# Designing a minibinder against a Brevibacillus chemotaxis protein

The surface that the binder covers is a long stretch of helices and adjoining loops, mixing nonpolar, polar and charged side chains. It belongs to a chemotaxis protein from Brevibacillus, of which this sequence may be a single domain.

Target: MNPIYFAYAQAVAKIGGAIRETANKYGEISSCKPETIDDIRAMKEGYQQLLKEFKSQKAELNSITAPGIVENEHAQLVNIFSEYIQATQSLINSLDIDNLKADTTMFEGGLEKQRLASAKIVAITKVMAEKLSK

Starting binder: MKELIEKIAEYVLGSMEGLKLAGYFLELVMSGNFTEEIVEAFEKIFEESQKEYQKRWREFFKKLAEKLENKN

The two are predicted to dock like this:
Amino acid sequence: MNPIYFAYAQAVAKIGGAIRETANKYGEISSCKPETIDDIRAMKEGYQQLLKEFKSQKAELNSITAPGIVENEHAQLVNIFSEYIQATQSLINSLDIDNLKADTTMFEGGLEKQRLASAKIVAITKVMAEKLSK
Amino acid sequence: MKELIEKIAEYVLGSMEGLKLAGYFLELVMSGNFTEEIVEAFEKIFEESQKEYQKRWREFFKKLAEKLENKN
């Protein structure tokens, strides 16, 4: 593999690992089985803190200079990850804990957008890897 | 309370495993560790994993909401 392509691929792979680790922290927060409204508030605050990690990872990804062969795909990856982050923020905002309510439309829309964004990351990664191997 | 807890459960199921697996895929494929056949197998395992998690978390939050309702 071209040394420039290899260095780029390794930088992106490192961010993929960081995304995986932050997503795993979401799982740890979720396993805490809330019993009170205050527990639910703490979970929501924890999710908002982990969103800050995702935003930092997006900024780091965006700072990587992509080789011309994958320039468009790299930009798409950044945009797809941004879509995931926005969907997650919408899910968090759909929860009105003070009034014990949820915006059902915003909640379900956010879940669907997260699912689609995750699938798009997988798809664009295949395209990028194929191009870099040529 | 019950409605809110159920919505949190749906949020958790929808957001957690999908991104974790997508990040893992980005990590391993860009490191040069995947073939096209492995990609197809991964996608199938990904979908099966999401369905199982959704079932487990929905049952957990349903039971919690019932306990809160019965807590007079």
């Amino acid at each position: 593999m071209n040394p420039i392509y290899f260095a780029y691929a390794q930088a992106v792979a490192k961010i993929g690992g960081a995304i995986r680790e932050t997503a795993n922290k979401y799982g740890e927060i979720s396993s805490c089985k809330p019993e009170t409204i205050d527990d639910i508030r703490a979970m929501k605050e924890g999710y908002q803190q982990l969103l800050k990690e995702f935003k930092s990872q997006k900024a780091e990804l965006n700072s990587i200079t992509a080789p011309g062969i994958v320039e468009n795909e790299h930009a798409q990856l950044v945009n797809i990850f941004s879509e995931y982050i926005q969907a997650t923020q919408s899910l968090i905002n759909s929860l009105d804990i003070d009034n014990l309510k949820a915006d059902t439309t915003m909640f379900e829309g956010g879940l669907e957008k997260q699912r689609l964004a995750s699938a798009k990351i997988v798809a664009i990664t295949k395209v990028m890897a194929e191009k870099l191997s040529k | 309370m019950k409605e809110l807890i159920e919505k949190i459960a749906e949020y958790v199921l929808g957001s957690m495993e999908g991104l974790k697996l997508a990040g893992y895929f980005l990590e391993l494929v860009m490191s040069g560790n995947f073939t096209e056949e492995i990609v197809e197998a991964f996608e199938k395992i990904f979908e099966e994993s999401q369905k199982e998690y959704q079932k487990r978390w929905r049952e957990f939050f349903k039971k919690l909401a019932e306990k809160l309702e019965n807590k007079n």

The starting design has 72 residues and no reliably predicted position on the target. Each candidate makes swaps in the running best and is compared with it. Every structure, gain, loss and tie here is estimated by computation rather than measured.

## Candidate 1: L19F + E43R

What do L19F in binder helix 2 and E43R in helix 3 do?

Result: The ranking is about the same, so the starting design remains the running best. F19 is modelled among target I19, F54, F81, Y84 and I121, with a backbone hydrogen bond to S118, while R43 finds no lasting partner. These plausible contacts do not explain the tie.

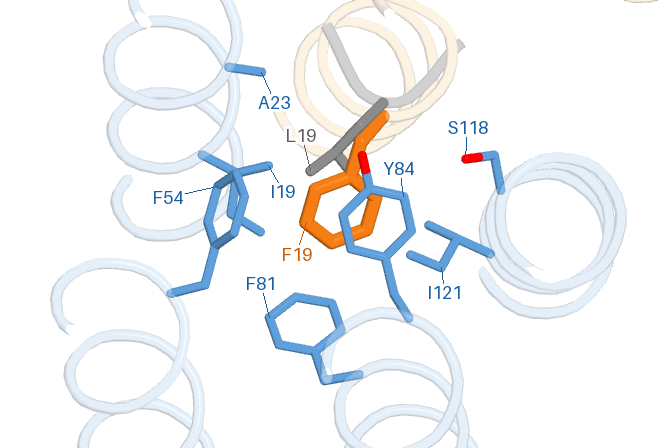
L19F near target I19, F54, F81 and Y84, with the old side chain gray, the new one orange and target residues blue. The close-ups each come from a single predicted structure, whose polar contacts are dashed; some don't hold up in repeat predictions, and the text doesn't count them.

## Candidate 2: I8L + L26M

How do I8L in helix 1 and L26M in helix 2 fare?

Result: The candidate ranks far higher and becomes the running best. Where the starting pose was uncertain, L8 now meets target F107, and M26 lies against target G16, I19, I121 and T125. Flexible methionine may suit this largely nonpolar pocket, but either swap could be responsible.

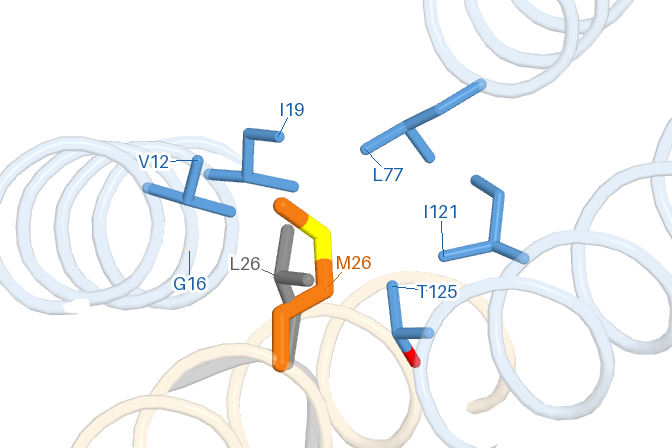
L26M with target G16, I19, I121 and T125.

## Candidate 3: M1L + F25W

What follows from M1L at the binder's N-terminus and F25W in helix 2?

Result: The modelled interaction gets weaker, and both swaps are dropped. L1 touches target L100, as methionine did. W25 keeps the contacts with target V122 and K126, adding hydrogen bonds to T125 and the V122 backbone. However, binder K20 loses target R20 and binder M30 loses target Y8, so the larger ring may disturb its neighbors.

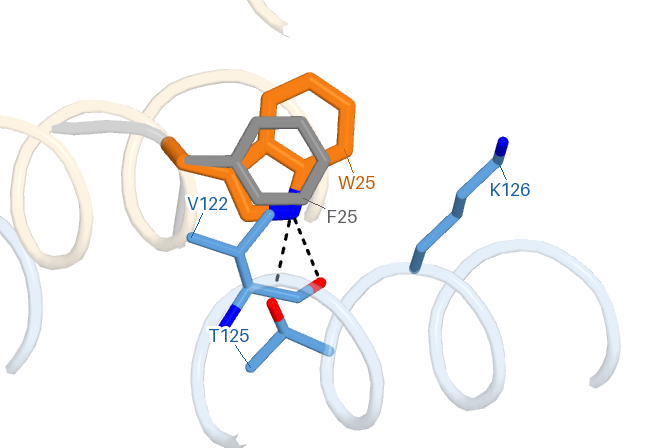
F25W with target V122, T125 and K126.

## Candidate 4: A22I + K67I

What happens with isoleucine at position 22 in helix 2 and position 67 in helix 3?

Result: This pair comes out ahead in the prediction and is carried forward. I22 adds target S118 to alanine's contact with I121. K67 had no stable partner, whereas I67 rests against target P34, E35, T36, I37 and I40, a patch whose proline and isoleucines should welcome a nonpolar side chain. The pose also shifts, and binder L8 leaves target F107, so the gain may have several sources.

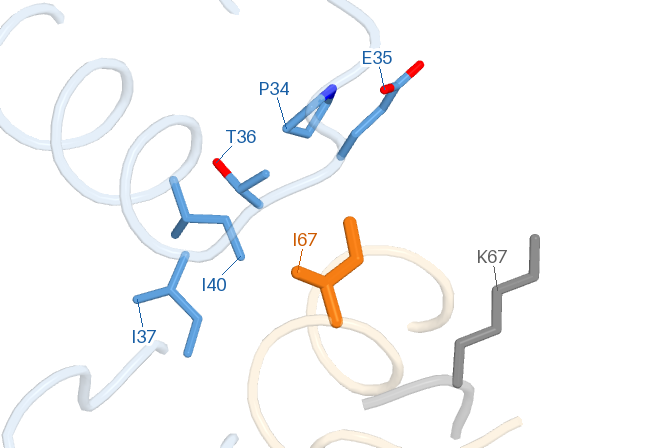
K67I near target P34, I37 and I40, with the old binder laid onto the new pose.

## Candidate 5: E27S + L68K

How does the design respond to E27S in helix 2 and L68K in helix 3?

Result: It ranks far worse, and the running best stands. No dependable pose remains. E27 had formed a salt bridge with target R20, which serine cannot do. L68 had nestled among target I37, I40, L95, I97 and L100, where a charge is probably costly.

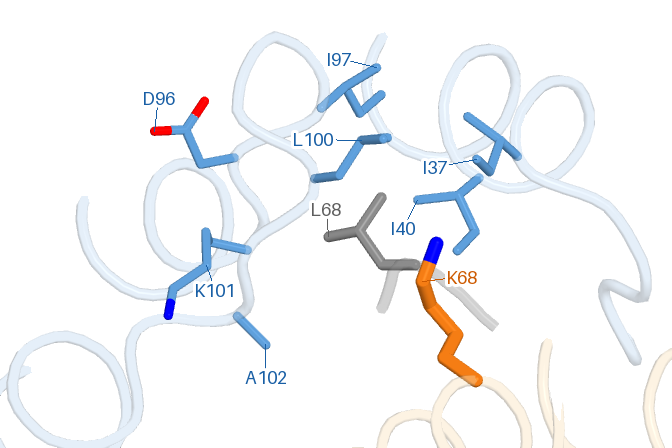
L68K near target I37, I40, I97 and L100, with the variant laid onto the earlier pose.

## Candidate 6: E27N + F46D

What about E27N in helix 2 with F46D in helix 3?

Result: Predicted affinity is much lower, and neither swap is kept. The binder's placement becomes uncertain. Asparagine lacks the charge that paired E27 with target R20, and aspartate replaces a ring that covered target S118, A119 and V122. Either loss could matter.

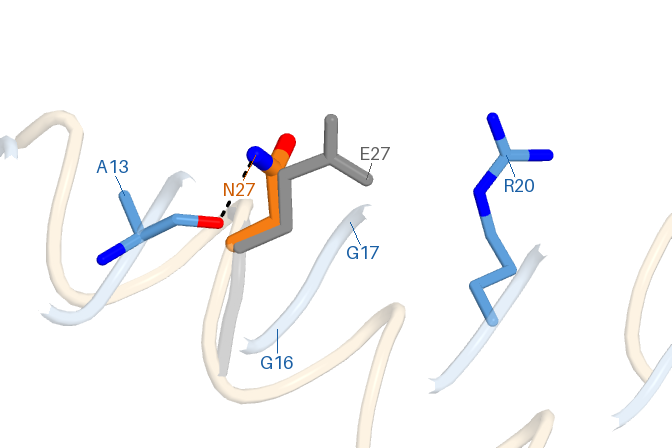
E27N with target G17 and R20.

## Candidate 7: F60S + F61A

What do the neighboring helix 3 swaps F60S and F61A do?

Result: The candidate falls far behind in the prediction and is discarded. F60 had touched target S30, P34 and M43, but serine holds none of them. F61 had reached target L95, A102, T104 and F107, while alanine retains only F107. The pose shifts, plausibly because small side chains leave this surface unfilled.

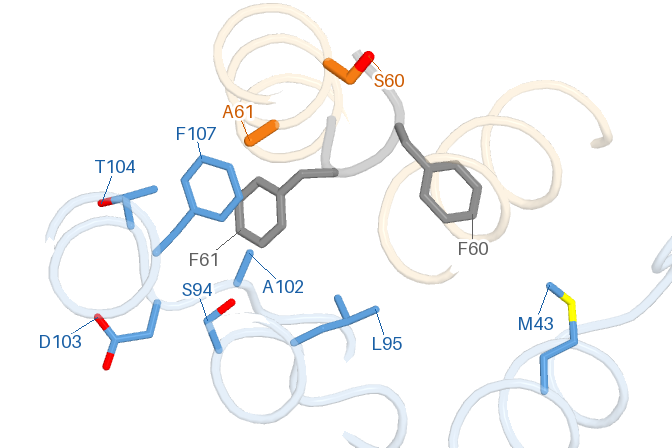
F60S + F61A with target M43, L95, A102, T104 and F107.

## Candidate 8: S31F + F61Q

How do S31F in helix 2 and F61Q in helix 3 compare?

Result: They rank far lower, leaving the running best unchanged. The model no longer settles on a pose. S31 had only grazed target Q10 and A13, where a ring may not fit. Polar glutamine is also a likely mismatch for the site F61 filled between target L95 and F107.

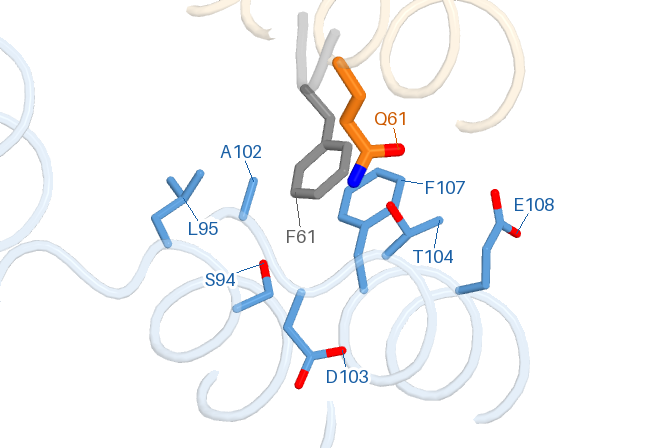
F61Q near target L95, T104 and F107, with the variant laid onto the earlier pose.

## Candidate 9: M26W + F60I

What comes of M26W in helix 2 and F60I in helix 3?

Result: The prediction is essentially level, so the swaps are not adopted. W26 keeps methionine's partners, adds target V12, L61 and L77, and hydrogen-bonds to T125. I60 keeps target M43 but gives up S30 and P34. A gain may offset a loss, or both swaps may simply be tolerated.

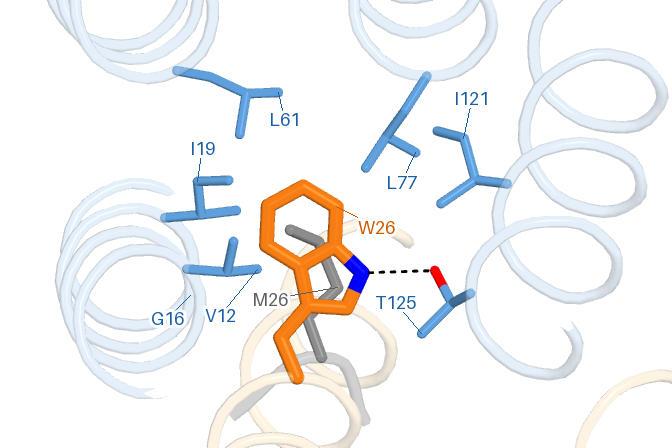
M26W with target V12, I19, L61, L77 and T125.

## Candidate 10: L19D + E27D

What happens with aspartate at positions 19 and 27 of helix 2?

Result: Predicted affinity is lower, and the pair is set aside. L19 had sat among target I19, F54, F81 and Y84, but D19 retains only Y84, now with a hydrogen bond. D27 preserves the salt bridge to target R20 while losing G17. A charge in the aromatic pocket seems the likelier cost, though this pair cannot prove it.

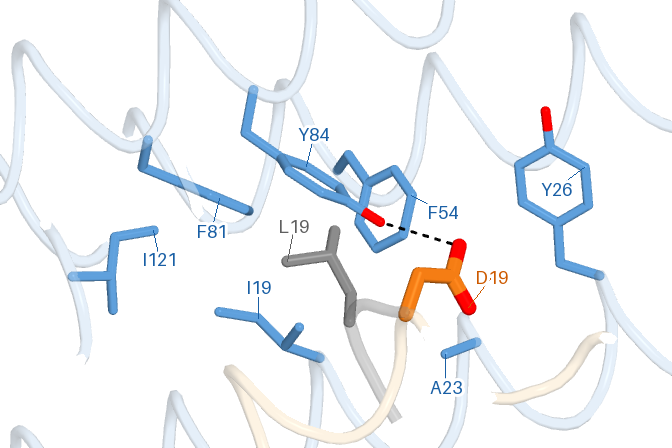
L19D with target I19, F54, F81 and Y84.

## Candidate 11: F42Y + F60Y

How does the design take tyrosine at positions 42 and 60 of helix 3?

Result: Its rank hardly moves, and the running best stays. Both rings keep their partners: target V122 for position 42, and S30, P34 and M43 for position 60. Y60 adds a hydrogen bond to the backbone of target I29, while binder E43 loses its salt bridge to target K126. The hydroxyls appear to fit without net benefit.

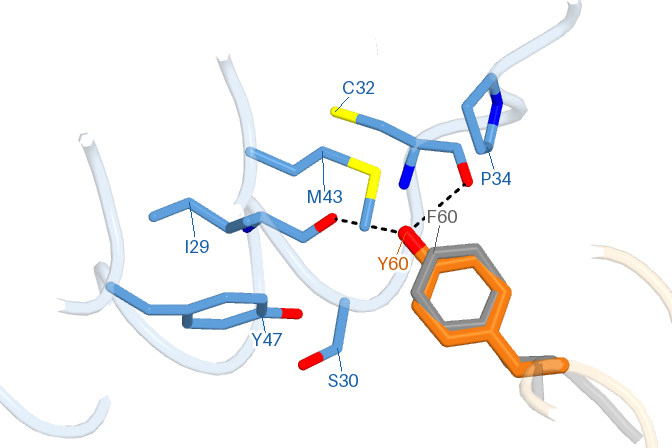
F60Y with target I29, S30, P34 and M43.

## Candidate 12: F42M + F61L

What is the effect of F42M and F61L, both in helix 3?

Result: The candidate ranks worse and is not kept. M42 loses target V122. L61 holds target T104 and F107 but no longer reaches L95 or A102, and the pose moves. Both replacements are nonpolar, which suggests that ring size and shape matter at one or both positions.

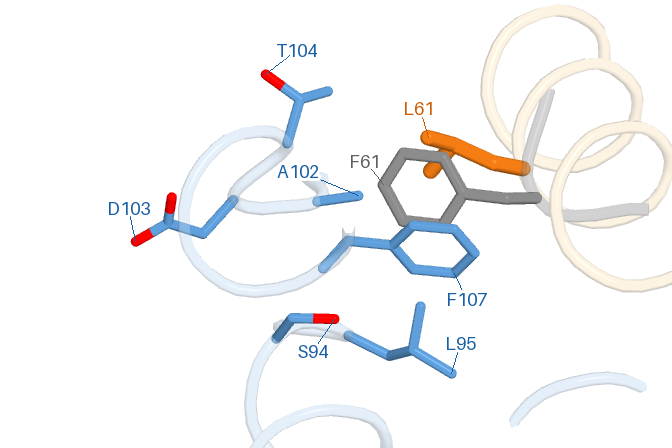
F61L with target L95, A102, T104 and F107.

## Candidate 13: Y11A + A65S

What do Y11A in helix 1 and A65S in helix 3 change?

Result: The prediction is about even, and the running best holds. A11 gives up tyrosine's contact with target R20, while S65 skims target A102 just as alanine did. The Y11 contact therefore seems dispensable.

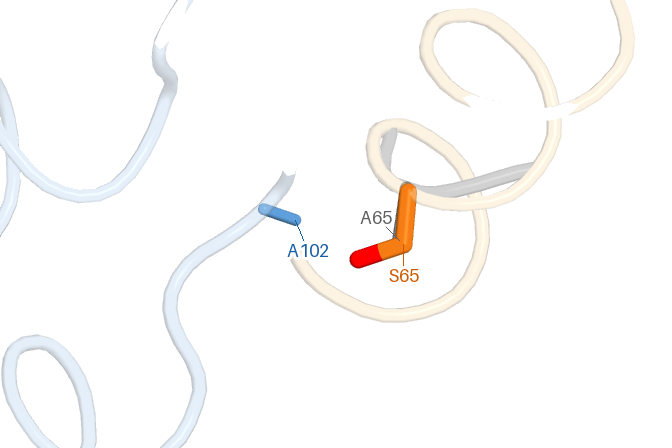
A65S beside target A102.

## Candidate 14: G18L + M30F

How do G18L and M30F in helix 2 fare?

Result: The modelled interaction gets stronger, making this the running best. L18, like the glycine before it, is only at the fringe of the interface near target Y84. F30 keeps methionine's contacts with target A9, V12, A13 and T125, and trades A129 for M128 and L132. Binder Q50 also gains hydrogen bonds to target S118 and the R115 backbone. The ring may fill its nonpolar site better and leucine may steady the helix, but their effects are not separated.

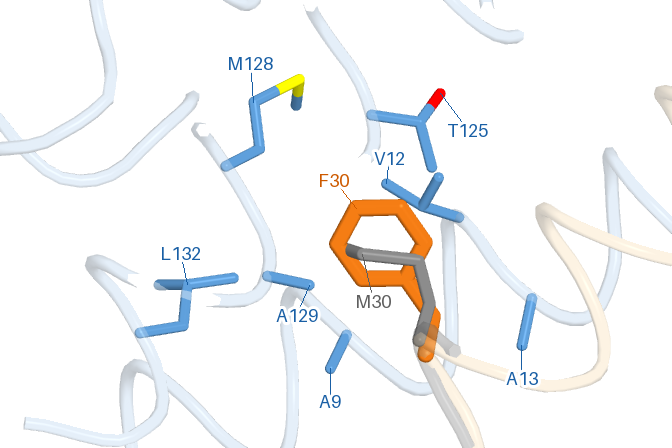
M30F with target A9, V12, A13, M128 and L132.

## Candidate 15: F61M + I67D

What follows from F61M and I67D in helix 3?

Result: The candidate ranks much lower, and both swaps are dropped. M61 retains only target T104, losing L95, A102 and F107. D67 abandons the patch around target P34, I37 and I40, where nearby E35 might repel it. The pose shifts, probably reflecting the lost nonpolar packing.

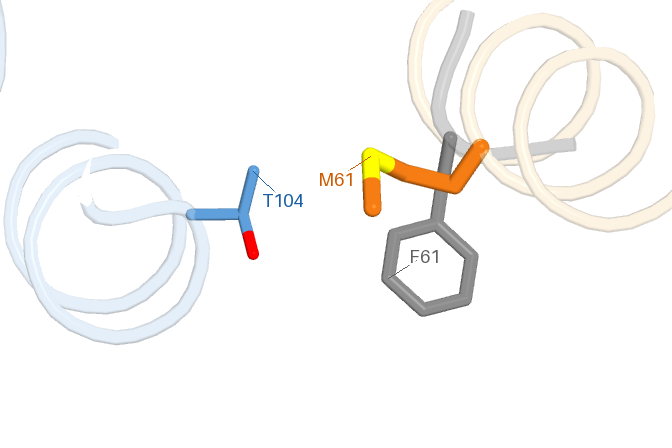
F61M beside target T104, with the old binder laid onto the new pose.

## Candidate 16: M16L + E43R

What happens with M16L in the loop before helix 2 and E43R in helix 3?

Result: The modelled interaction is far weaker, so the running best is retained. Position 16 moves from target S30 to Y26, and neighboring binder E17 loses target A23, Y26 and its hydrogen bond to Y84. R43 forfeits the salt bridge to target K126. Both the disturbed loop and the charge reversal could contribute. E43R was part of a tie in candidate 1, but that parent had no settled pose to disrupt.

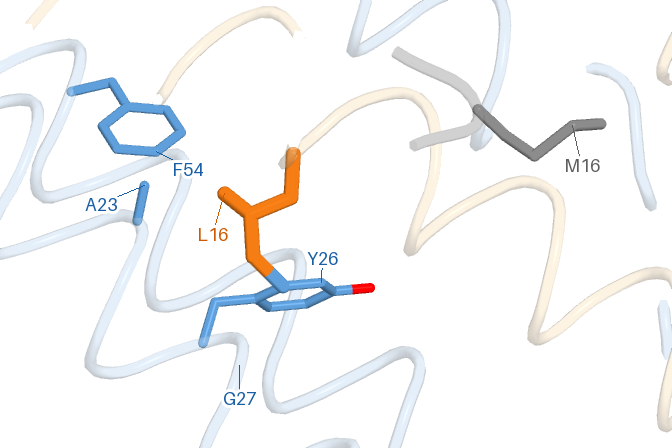
M16L near target A23, Y26 and G27, with the old binder laid onto the new pose.

## Candidate 17: F30L + W57D

How do F30L in helix 2 and W57D in helix 3 compare?

Result: They come out behind in the prediction and are left out. L30 keeps target A9, V12 and A13 and picks up A129, but loses T125, M128 and L132. W57 had spanned target Y47, L91, F107 and L111, whereas D57 touches only L111. Both changes plausibly leave nonpolar surface uncovered.

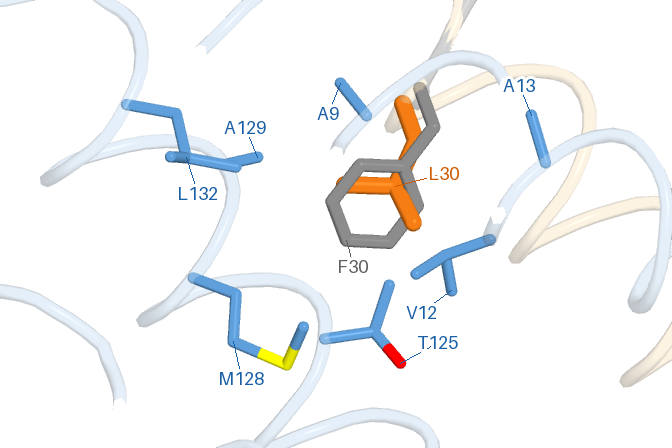
F30L with target V12, T125, M128, A129 and L132.

## Candidate 18: R58H + E69M

What do R58H and E69M in helix 3 do?

Result: The rank is much the same, and the running best is unchanged. H58 keeps target F107, loses L111 and replaces the salt bridge to E108 with a hydrogen bond. M69 gives up a hydrogen bond to the backbone of target A102 and only brushes L100. These polar contacts appear adjustable.

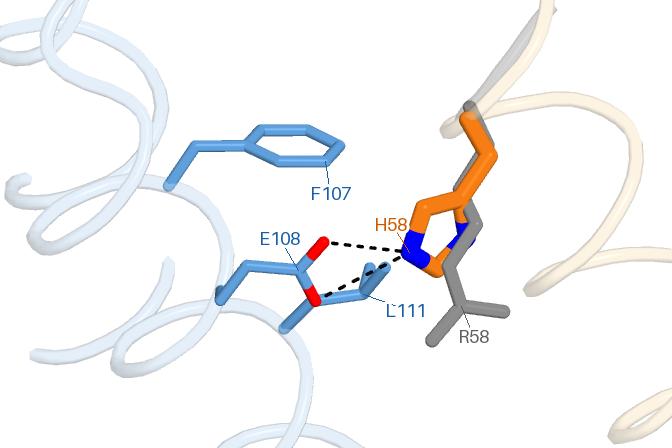
R58H with target F107, E108 and L111.

## The overall best design

Candidate 14 is the overall best, carrying I8L + G18L + A22I + L26M + M30F + K67I. It ranks far above the start, and its interface is predicted with confidence.

Final binder: MKELIEKLAEYVLGSMELLKLIGYFMELVFSGNFTEEIVEAFEKIFEESQKEYQKRWREFFKKLAEILENKN

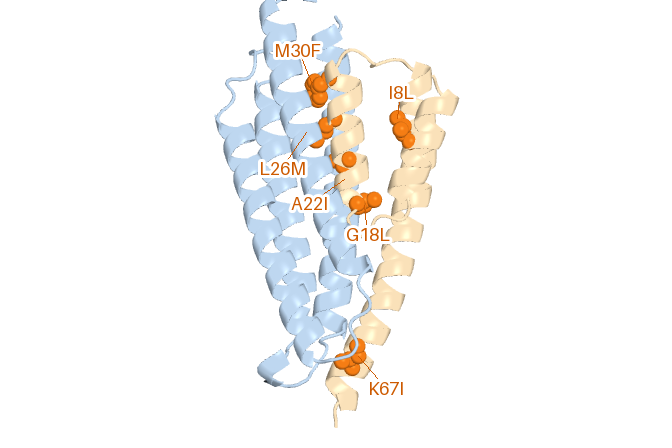
The final complex, with the target pale blue, the binder pale orange and side chains that differ from the start as orange spheres.

## What this target wants

The predictions favor nonpolar coverage by binder helices 2 and 3. Because every swap came with another, preferences at individual positions are inferences.

On helix 2, they favor a nonpolar residue such as L19 in the pocket of target F54, F81 and Y84, I22 against target I121, and M26 beside target G16 and I19, where tryptophan also seems to fit. F30 suits the site bounded by target V12, M128 and L132.

On helix 3, they favor large rings: F46 near target V122, W57 near target Y47 and L91, and F61 between target L95 and F107. Every candidate that replaced F61 ranked lower, while position 60 appears to accept isoleucine or tyrosine. I67 and L68 supply aliphatic cover around target I37 and I40.

Among polar contacts, the predictions favor acidic residues at binder positions 27 and 43, facing target R20 and K126, and an undisturbed loop at M16 and E17. They argue against putting charges at nonpolar positions 19, 46, 57, 67 and 68, shrinking the rings at 30 and 61, or counting on an extra hydrogen bond to raise predicted affinity.